The target is a DUF2019 domain-containing protein from Bacteroidota.

Target sequence, possibly a single domain (residues cited without a prefix): MTDPIQEYIRLACEHGECILNGDSKKGNKIHKALMKSINQIRKGTSETREAFYQLLNHNNDSVKIWTSTALLATLEREAVLALETIAQNNKDIFSLTASGTLDCWNKGILTHILDWRQSETAD

Starting antibody Fv (heavy chain H: and light chain L:, each numbered sequentially): VH: DVQLVESGGGLVQPGGSRKLSCSASGFTLSKYWMHWVRQAPEKGLEWVAYIQAVSGKTYYADTVKGRFTISRDDPKNTLFLQMTSLRSEDTAMYYCVRDDPIYSGVGLDFWGQGTTLTVSS VL: DIVMTQATSSVPVTPGESVSISCRSSKSLRNKLGNTLLYWFLQRPGQSPQLLIYRATNRFSGVPDRFSGSGSGTAFTLTISRLEAEDVGVYYCMQDLEDPYTFGAGTKLELK

Modelled complex:
């Protein structure tokens, strides 16, 4: 079986490169693949979900942003801290993305973020 | 040098209002989570509120929700606690506290000397 | 809310002895990332609290090595070896796993 965590990391890194290169067509395609990948991981084993949680500490900013955004309703404190780390760098597009995500979260605009704790109990 | 200096305490009647201030130096206040923690005379520590770095999202203890507002003035590097509908139970030493969860992960690492609020008729 | 329990409110001590202070939480303080979110503070008489131990076992900068933290899950211990007179005061445990942050009621060390 394909390792869903390694595939997610690959997609998130590639999406980050699309953001840097301005390749919106490829970026939008990868965005859809990332949404599907996140949903697969959420519905996976508890070991897979725990491995995903550890990606909040990943060194790639795109991986951290995608992971922290997905976990805002589940691991709010840790996700906010990951986003704050990127936002405070304030040196590139990822810093702006992180700041914007935090602002939207504070304003309650991110209403589609799922709480994974229900998924952990339902198996 | 990190310093936190609280002010604005004193004697207030029940039902009254008061605004506490905390002047920060040696660091940029908006890059940290900032807290108010209080201690009633001869009692333990009670967390009151915090404001997150960057976005400024706020959280409150149930005992103060709806009556207290934490805020900050980033240009002045100052934290505030606006208190209304004060009760005798709010009588305490109020501490301004820095939370460094991002870079060092140490939590509540610097505490001010506190300012005393007394709510008495 | 997570309840933090320090069952012993006061411990008479003598300089030079080793002493341990216990703290229990109403639920595990381990987060999903494997960190244990338990902290120890000392409040000396007439002073504000100061951080001693973060994440259960790590000494904060400038804290003497006679202070050590241990424990995991729901049971935690702060140990002071070769206690000094300046170590008297009230010791608090705290958690920041969940809002609200909660403290134990404190354990006072006082000279015999």
């Amino acid at each position: 079986m394909t390792d869903p965590i390694q595939e997610y990391i690959r997609l998130a890194c590639e999406h980050g490169e699309c953001i840097l290169n301005g390749d919106s067509k490829k970026g939008n395609k990868i965005h859809k693949a990332l949404m599907k990948s996140i949903n697969q991981i959420r519905k996976g084993t508890s070991e897979t979900r725990e491995a995903f949680y550890q990606l909040l500490n990943h060194n790639n900013d795109s991986v951290k942003i995608w992971t922290s955004t997905a976990l805002l309703a589940t691991l709010e404190r840790e996700a906010v801290l990951a986003l704050e780390t990127i936002a405070q760098n304030n040196k590139d597009i990822f810093s702006l993305t992180a700041s914007g995500t935090l602002d939207c979260w504070n304003k309650g605009i991110l209403t589609h973020i799922l709480d994974w704790r229900q998924s952990e109990t339902a198996d | 040098d990190v310093q936190l200096v609280e002010s604005g305490g004193g004697l207030v009647q029940p039902g009254g209002s008061r605004k506490l201030s905390c002047s920060a130096s040696g660091f940029t206040l908006s890059k940290y989570w900032m807290h108010w923690v209080r201690q009633a005379p001869e009692k333990g520590l009670e967390w009151v509120a915090y404001i997150q770095a960057v976005s400024g999202k706020t959280y409150y203890a149930d005992t103060v929700k709806g009556r207290f507002t934490i805020s900050r003035d980033d240009p002045k590097n100052t934290l505030f606690l606006q208190m209304t509908s004060l009760r005798s139970e709010d009588t305490a030493m109020y501490y301004c506290v820095r939370d460094d969860p991002i870079y060092s992960g140490v939590g509540l690492d610097f505490w001010g000397q506190g300012t005393t609020l007394t709510v008495s008729s | 809310d997570i309840v933090m329990t320090q069952a012993t409110s006061s411990v008479p001590v003598t300089p030079g002895e080793s002493v341990s202070i216990s703290c229990r939480s109403s639920k595990s303080l381990r987060n999903k990332l494997g960190n244990t979110l338990l902290y120890w503070f000392l409040q000396r008489p007439g002073q504000s609290p100061q951080l001693l131990i973060y994440r259960a076992t790590n000494r904060f900068s400038g804290v003497p090595d006679r202070f050590s933290g241990s424990g995991s899950g729901t049971a935690f211990t702060l140990t002071i070896s070769r206690l000094e007179a300046e170590d008297v005061g009230v010791y608090y445990c705290m958690q920041d796993l969940e809002d609200p942050y909660t403290f134990g009621a404190g354990t006072k060390l006082e000279l015999k």

Every structure and every effect on binding described here comes from computation, and none has been measured.

The first variant carries H:K57T, in CDR-H2, where H:Lys57 forms a salt bridge with the target's Glu76 and rests against Asn106. It scores far below the starting design, which remains the reference. The model finds no reliable placement for the variant, probably because threonine has neither the reach nor the charge to pair with Glu76.

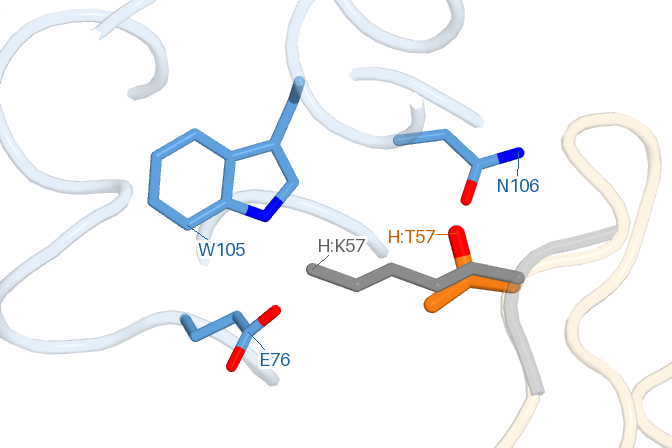
H:K57T overlaid on the reference pose, with the old side chain gray, the new one orange, and target residues Glu76, Trp105 and Asn106 blue. Dashes in these pictures mark polar contacts in a single prediction; the discussion ignores those that don't recur across predictions.

H:P101T replaces a CDR-H3 proline that lies against Leu81. The modelled interface improves, and this variant becomes the reference. Threonine keeps the Leu81 contact, while H:Ser55 loses its packing against Leu102. The contacts do not explain the gain, though removing the proline ring may let the loop relax.

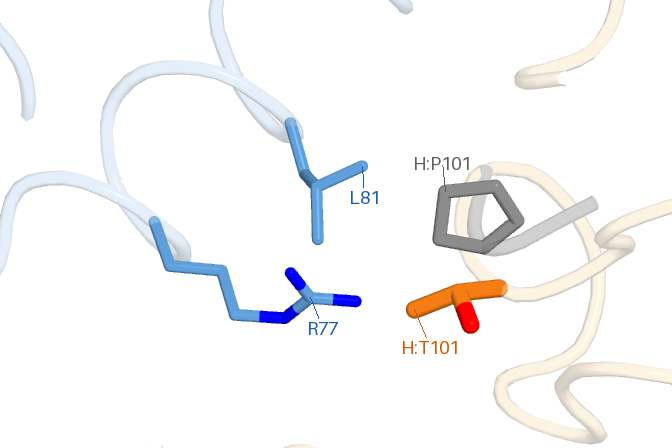
H:P101T beside Arg77 and Leu81.

In CDR-L1, L:L37Y changes a leucine that only grazes Glu78. The result is a much poorer predicted binder, with no dependable pose. There may be too little room for an aromatic ring.

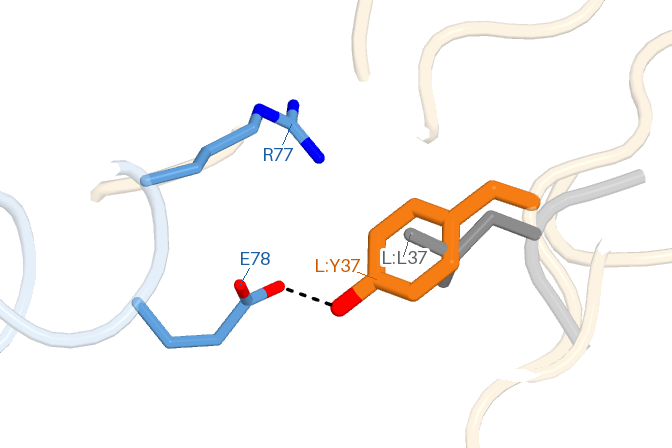
L:L37Y with Arg77 and Glu78.

L:L37F puts phenylalanine in place of the same leucine near Glu78. The edit is predicted to be strongly deleterious, and the complex is again uncertain. Since both rings fare alike, their bulk or shape is a likelier cause than tyrosine's hydroxyl.

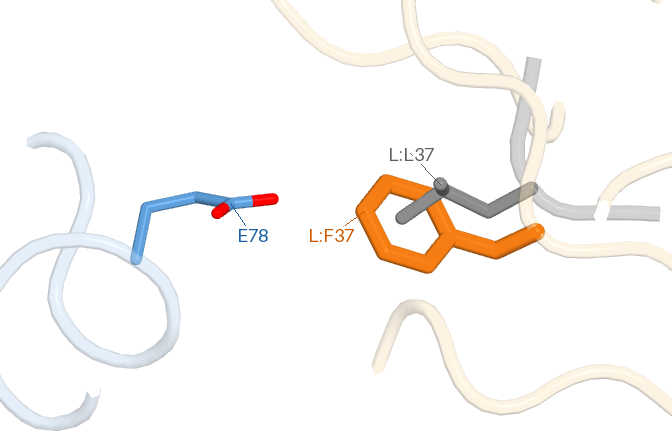
L:L37F next to Glu78.

L:N31R alters a CDR-L1 asparagine that hydrogen-bonds to Glu78. By the model, this variant is far less likely to bind. No clear arrangement emerges. Although its charge complements glutamate, arginine may be too long for a site that a short amide already spans.

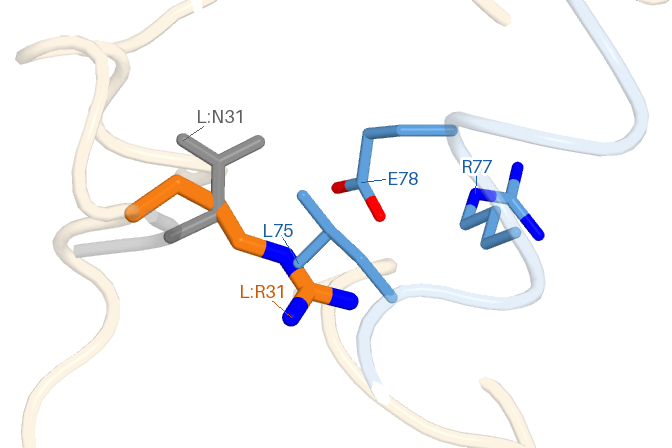
L:N31R overlaid on the reference pose near Leu75, Arg77 and Glu78.

H:W33Q replaces the CDR-H1 tryptophan that lies across Arg77, Leu81 and Glu84 and hydrogen-bonds to the last of these. The modelled interface deteriorates sharply, leaving the new contacts uncertain. Glutamine can donate a hydrogen bond, but presumably cannot replace the broad packing surface of the indole.

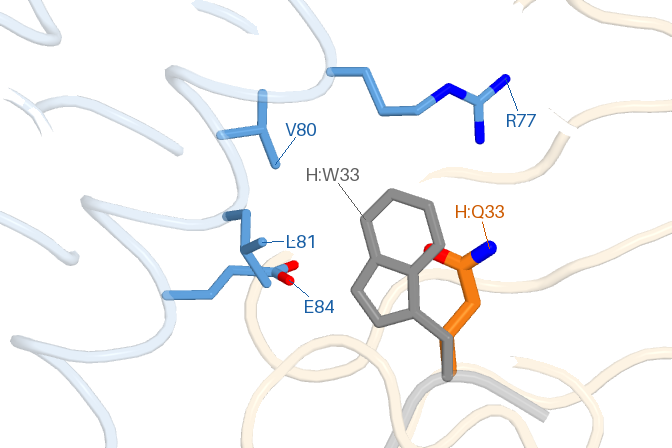
H:W33Q among Arg77, Val80, Leu81 and Glu84.

In the same loop, H:K31Y changes a lysine that leans on Gln88 and hydrogen-bonds to it through the backbone. The variant scores far below the reference and cannot be placed reliably. A backbone bond could in principle survive this edit, so the difficulty may lie in fitting a rigid ring where a flexible chain sat.

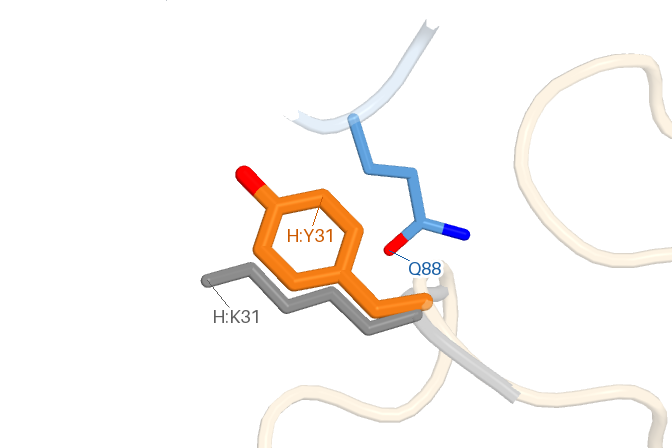
H:K31Y overlaid on the reference pose beside Gln88.

H:S55I exchanges a CDR-H2 serine that now only brushes Glu84 and Asn106. Binding becomes much less likely, by the model, and no convincing pose is found. Isoleucine branches close to the backbone, which may crowd this part of the loop.

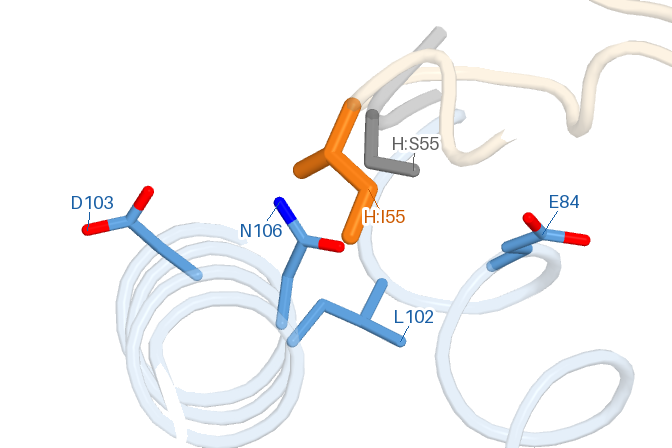
H:S55I with Glu84, Leu102, Asp103 and Asn106.

L:G34N adds a side chain to a CDR-L1 glycine in marginal contact with Gln54. The edit is predicted to be neutral and is not kept. Asparagine engages Gln54 no more closely. Elsewhere, H:Ile102 gains a backbone hydrogen bond to Thr85 and H:Val54 loses its packing against Leu102, changes that may offset each other.

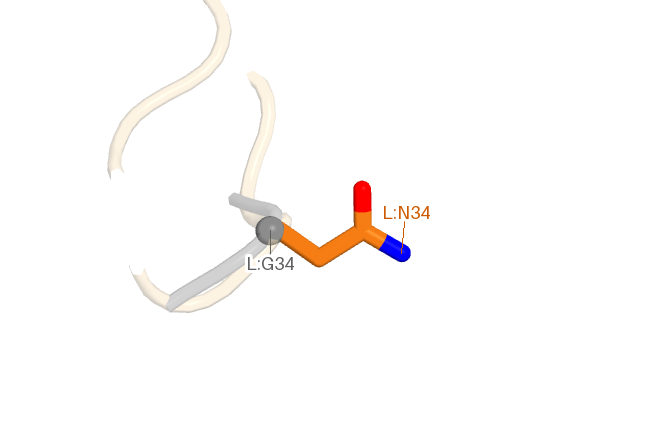
L:G34N, with no target residue close enough to be drawn.

H:D99G removes the side chain of a CDR-H3 aspartate that just reaches Arg77. This gives a far poorer predicted binder whose position on the target is unresolved. So slight a contact hardly explains the loss; the aspartate may support the loop's shape or attract Arg77 from a distance.

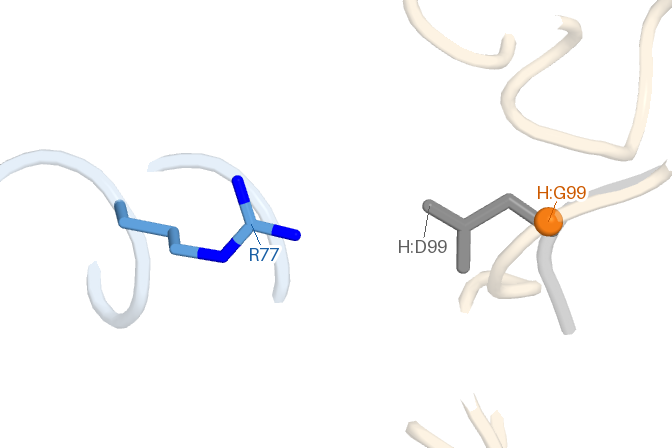
H:D99G overlaid on the reference pose near Arg77.

H:S55F returns to the serine bordering Glu84 and Asn106. The variant scores about level with the reference, which is retained. Phenylalanine packs against Ser99, Leu102 and Asp103, but H:Ala53 and H:Val54 lose their backbone hydrogen bonds to Glu84, and H:Val54 no longer packs against Ala87. The new packing seems to be paid for by its neighbours. Tolerance of this ring also suggests that isoleucine's problem is shape more than size.

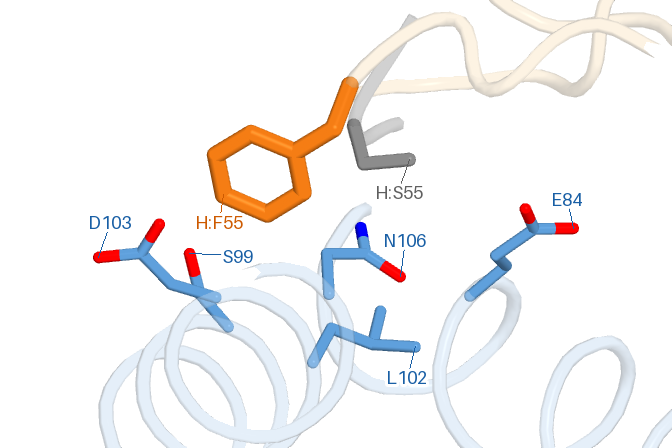
H:S55F with Glu84, Ser99, Leu102, Asp103 and Asn106.

Also in CDR-H2, H:Q52R replaces a glutamine that lightly touches Val80 and Glu84. The edit is predicted to be beneficial and joins H:P101T in the reference. Arginine lies against Val80 and forms a salt bridge with Glu76. These contacts apparently outweigh the loss of the backbone hydrogen bonds from H:Ala53 and H:Val54 to Glu84.

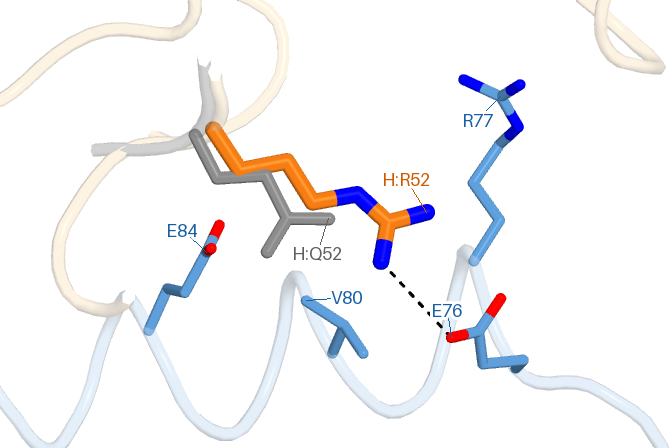
H:Q52R among Glu76, Arg77, Val80 and Glu84.

H:I102F changes a CDR-H3 isoleucine that sits against Leu81 and Glu84, with a backbone hydrogen bond to Thr85. The modelled interface deteriorates severely, and no trustworthy pose remains. Both residues are hydrophobic, so the larger, flatter ring probably fits this helical surface poorly.

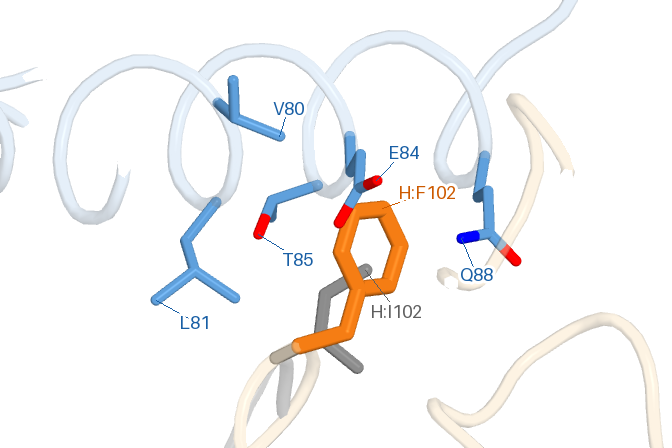
H:I102F overlaid on the reference pose with Val80, Leu81, Glu84, Thr85 and Gln88.

H:R52D substitutes aspartate for the arginine contacting Glu76 and Val80. The variant scores far below the reference, without a well-defined complex. A short acidic side chain would be expected to forfeit the salt bridge and be repelled by Glu76 and Glu84.

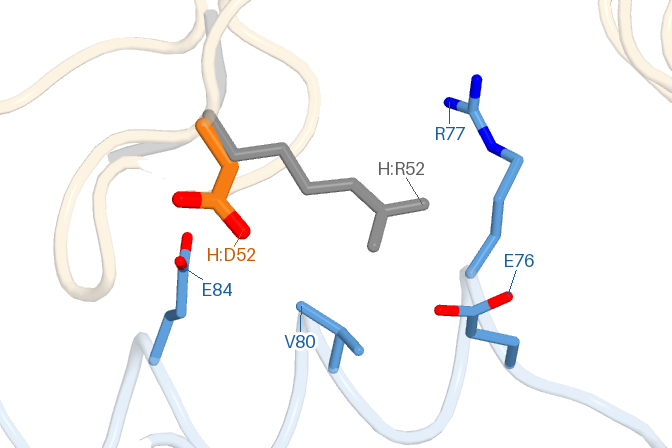
H:R52D with Glu76, Arg77, Val80 and Glu84.

One position along, H:A53T enlarges an alanine at the fringe of Glu84 and Gln88. This variant is a better predicted binder and becomes the reference. Threonine packs against Glu84 and hydrogen-bonds to Gln88, suggesting that a small polar extension is enough to close the gap.

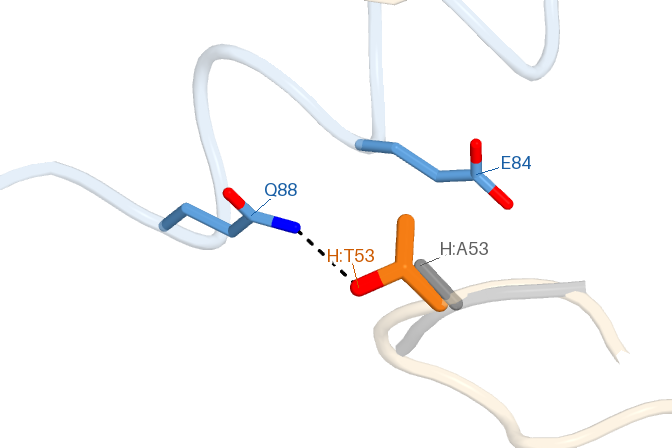
H:A53T beside Glu84 and Gln88.

H:R52H places histidine where arginine pairs with Glu76 and covers Val80. The edit is predicted to be strongly deleterious. Histidine keeps the Val80 contact but loses the salt bridge. H:Lys57 pairs with Glu76 instead and H:Thr53 gains hydrogen bonds to Glu84, while H:Val54 loses its packing against Gln88 and L:Asp99 its salt bridge with Arg77. The rearrangement apparently cannot compensate for a shorter, largely uncharged side chain.

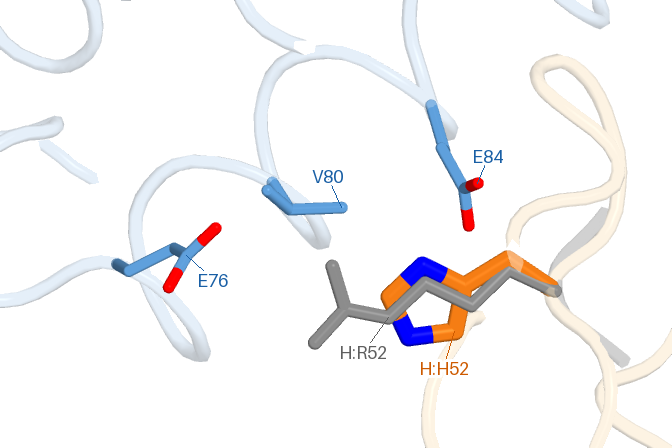
H:R52H near Glu76, Val80 and Glu84.

L:K32L changes a CDR-L1 lysine that rests on Tyr53 and Leu75. The modelled interface improves, and the edit is kept. Leucine preserves both contacts and adds packing against Arg117. It plausibly suits this largely nonpolar patch while removing a positive charge near the target's arginine.

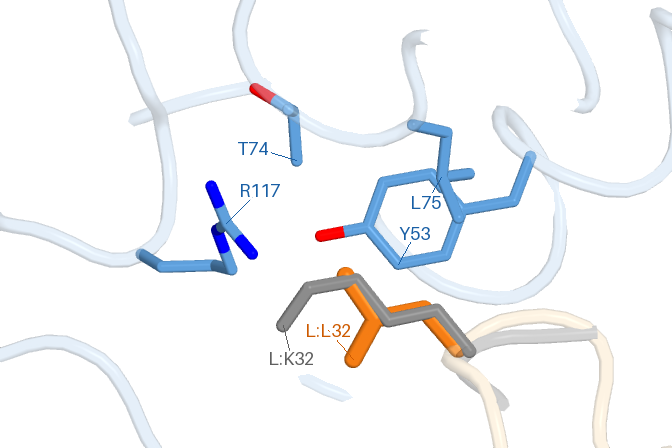
L:K32L among Tyr53, Thr74, Leu75 and Arg117.

The best design is therefore H:Q52R + H:A53T + H:P101T + L:K32L. It is a far better predicted binder than the starting antibody, and its interface is modelled with confidence.

Final sequence: VH: DVQLVESGGGLVQPGGSRKLSCSASGFTLSKYWMHWVRQAPEKGLEWVAYIRTVSGKTYYADTVKGRFTISRDDPKNTLFLQMTSLRSEDTAMYYCVRDDTIYSGVGLDFWGQGTTLTVSS VL: DIVMTQATSSVPVTPGESVSISCRSSKSLRNLLGNTLLYWFLQRPGQSPQLLIYRATNRFSGVPDRFSGSGSGTAFTLTISRLEAEDVGVYYCMQDLEDPYTFGAGTKLELK

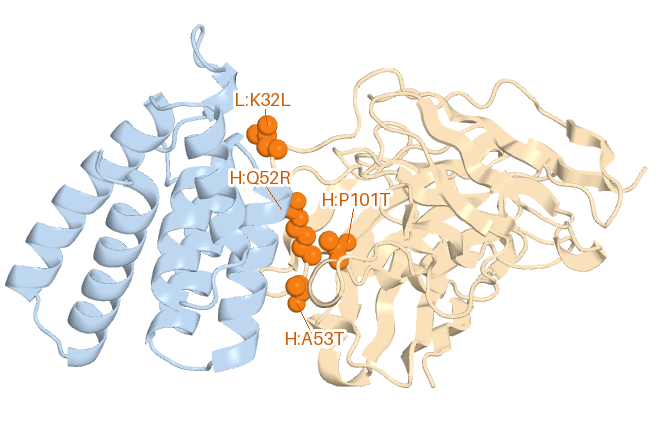
The final complex, with the target pale blue, the binder pale orange, and side chains that differ from the start as orange spheres.

The predictions favor a binder that covers the target's helix from Glu76 to Gln88 with closely fitted side chains. At the centre, H:Trp33, H:Thr101 and H:Ile102 surround Leu81, with a broad aromatic preferred at the first position, threonine over proline at the second and a branched aliphatic at the third. The Glu76 end favors a long, positive side chain, supplied by H:Arg52. H:Lys57 appears to fill that role at the start, though in the final model it only packs against Asn106. Toward Gln88, the favored residues are the flexible H:Lys31 and the small, polar H:Thr53, alongside contacts from the unedited H:Val54 and H:Tyr103.

On the light chain, the model prefers the short amide of L:Asn31 at Glu78 and the nonpolar L:Leu32 against Tyr53 and Leu75. L:Leu33 packs nearby, and L:Asp96 and L:Tyr101 hold Arg77, although these positions are untested.

The predictions disfavor aromatic replacements for L:Leu37, H:Lys31 and H:Ile102, arginine for L:Asn31, isoleucine for H:Ser55, glycine for H:Asp99, and shorter acidic or uncharged residues facing Glu76. Even a residue that scarcely meets the target may have little freedom to change.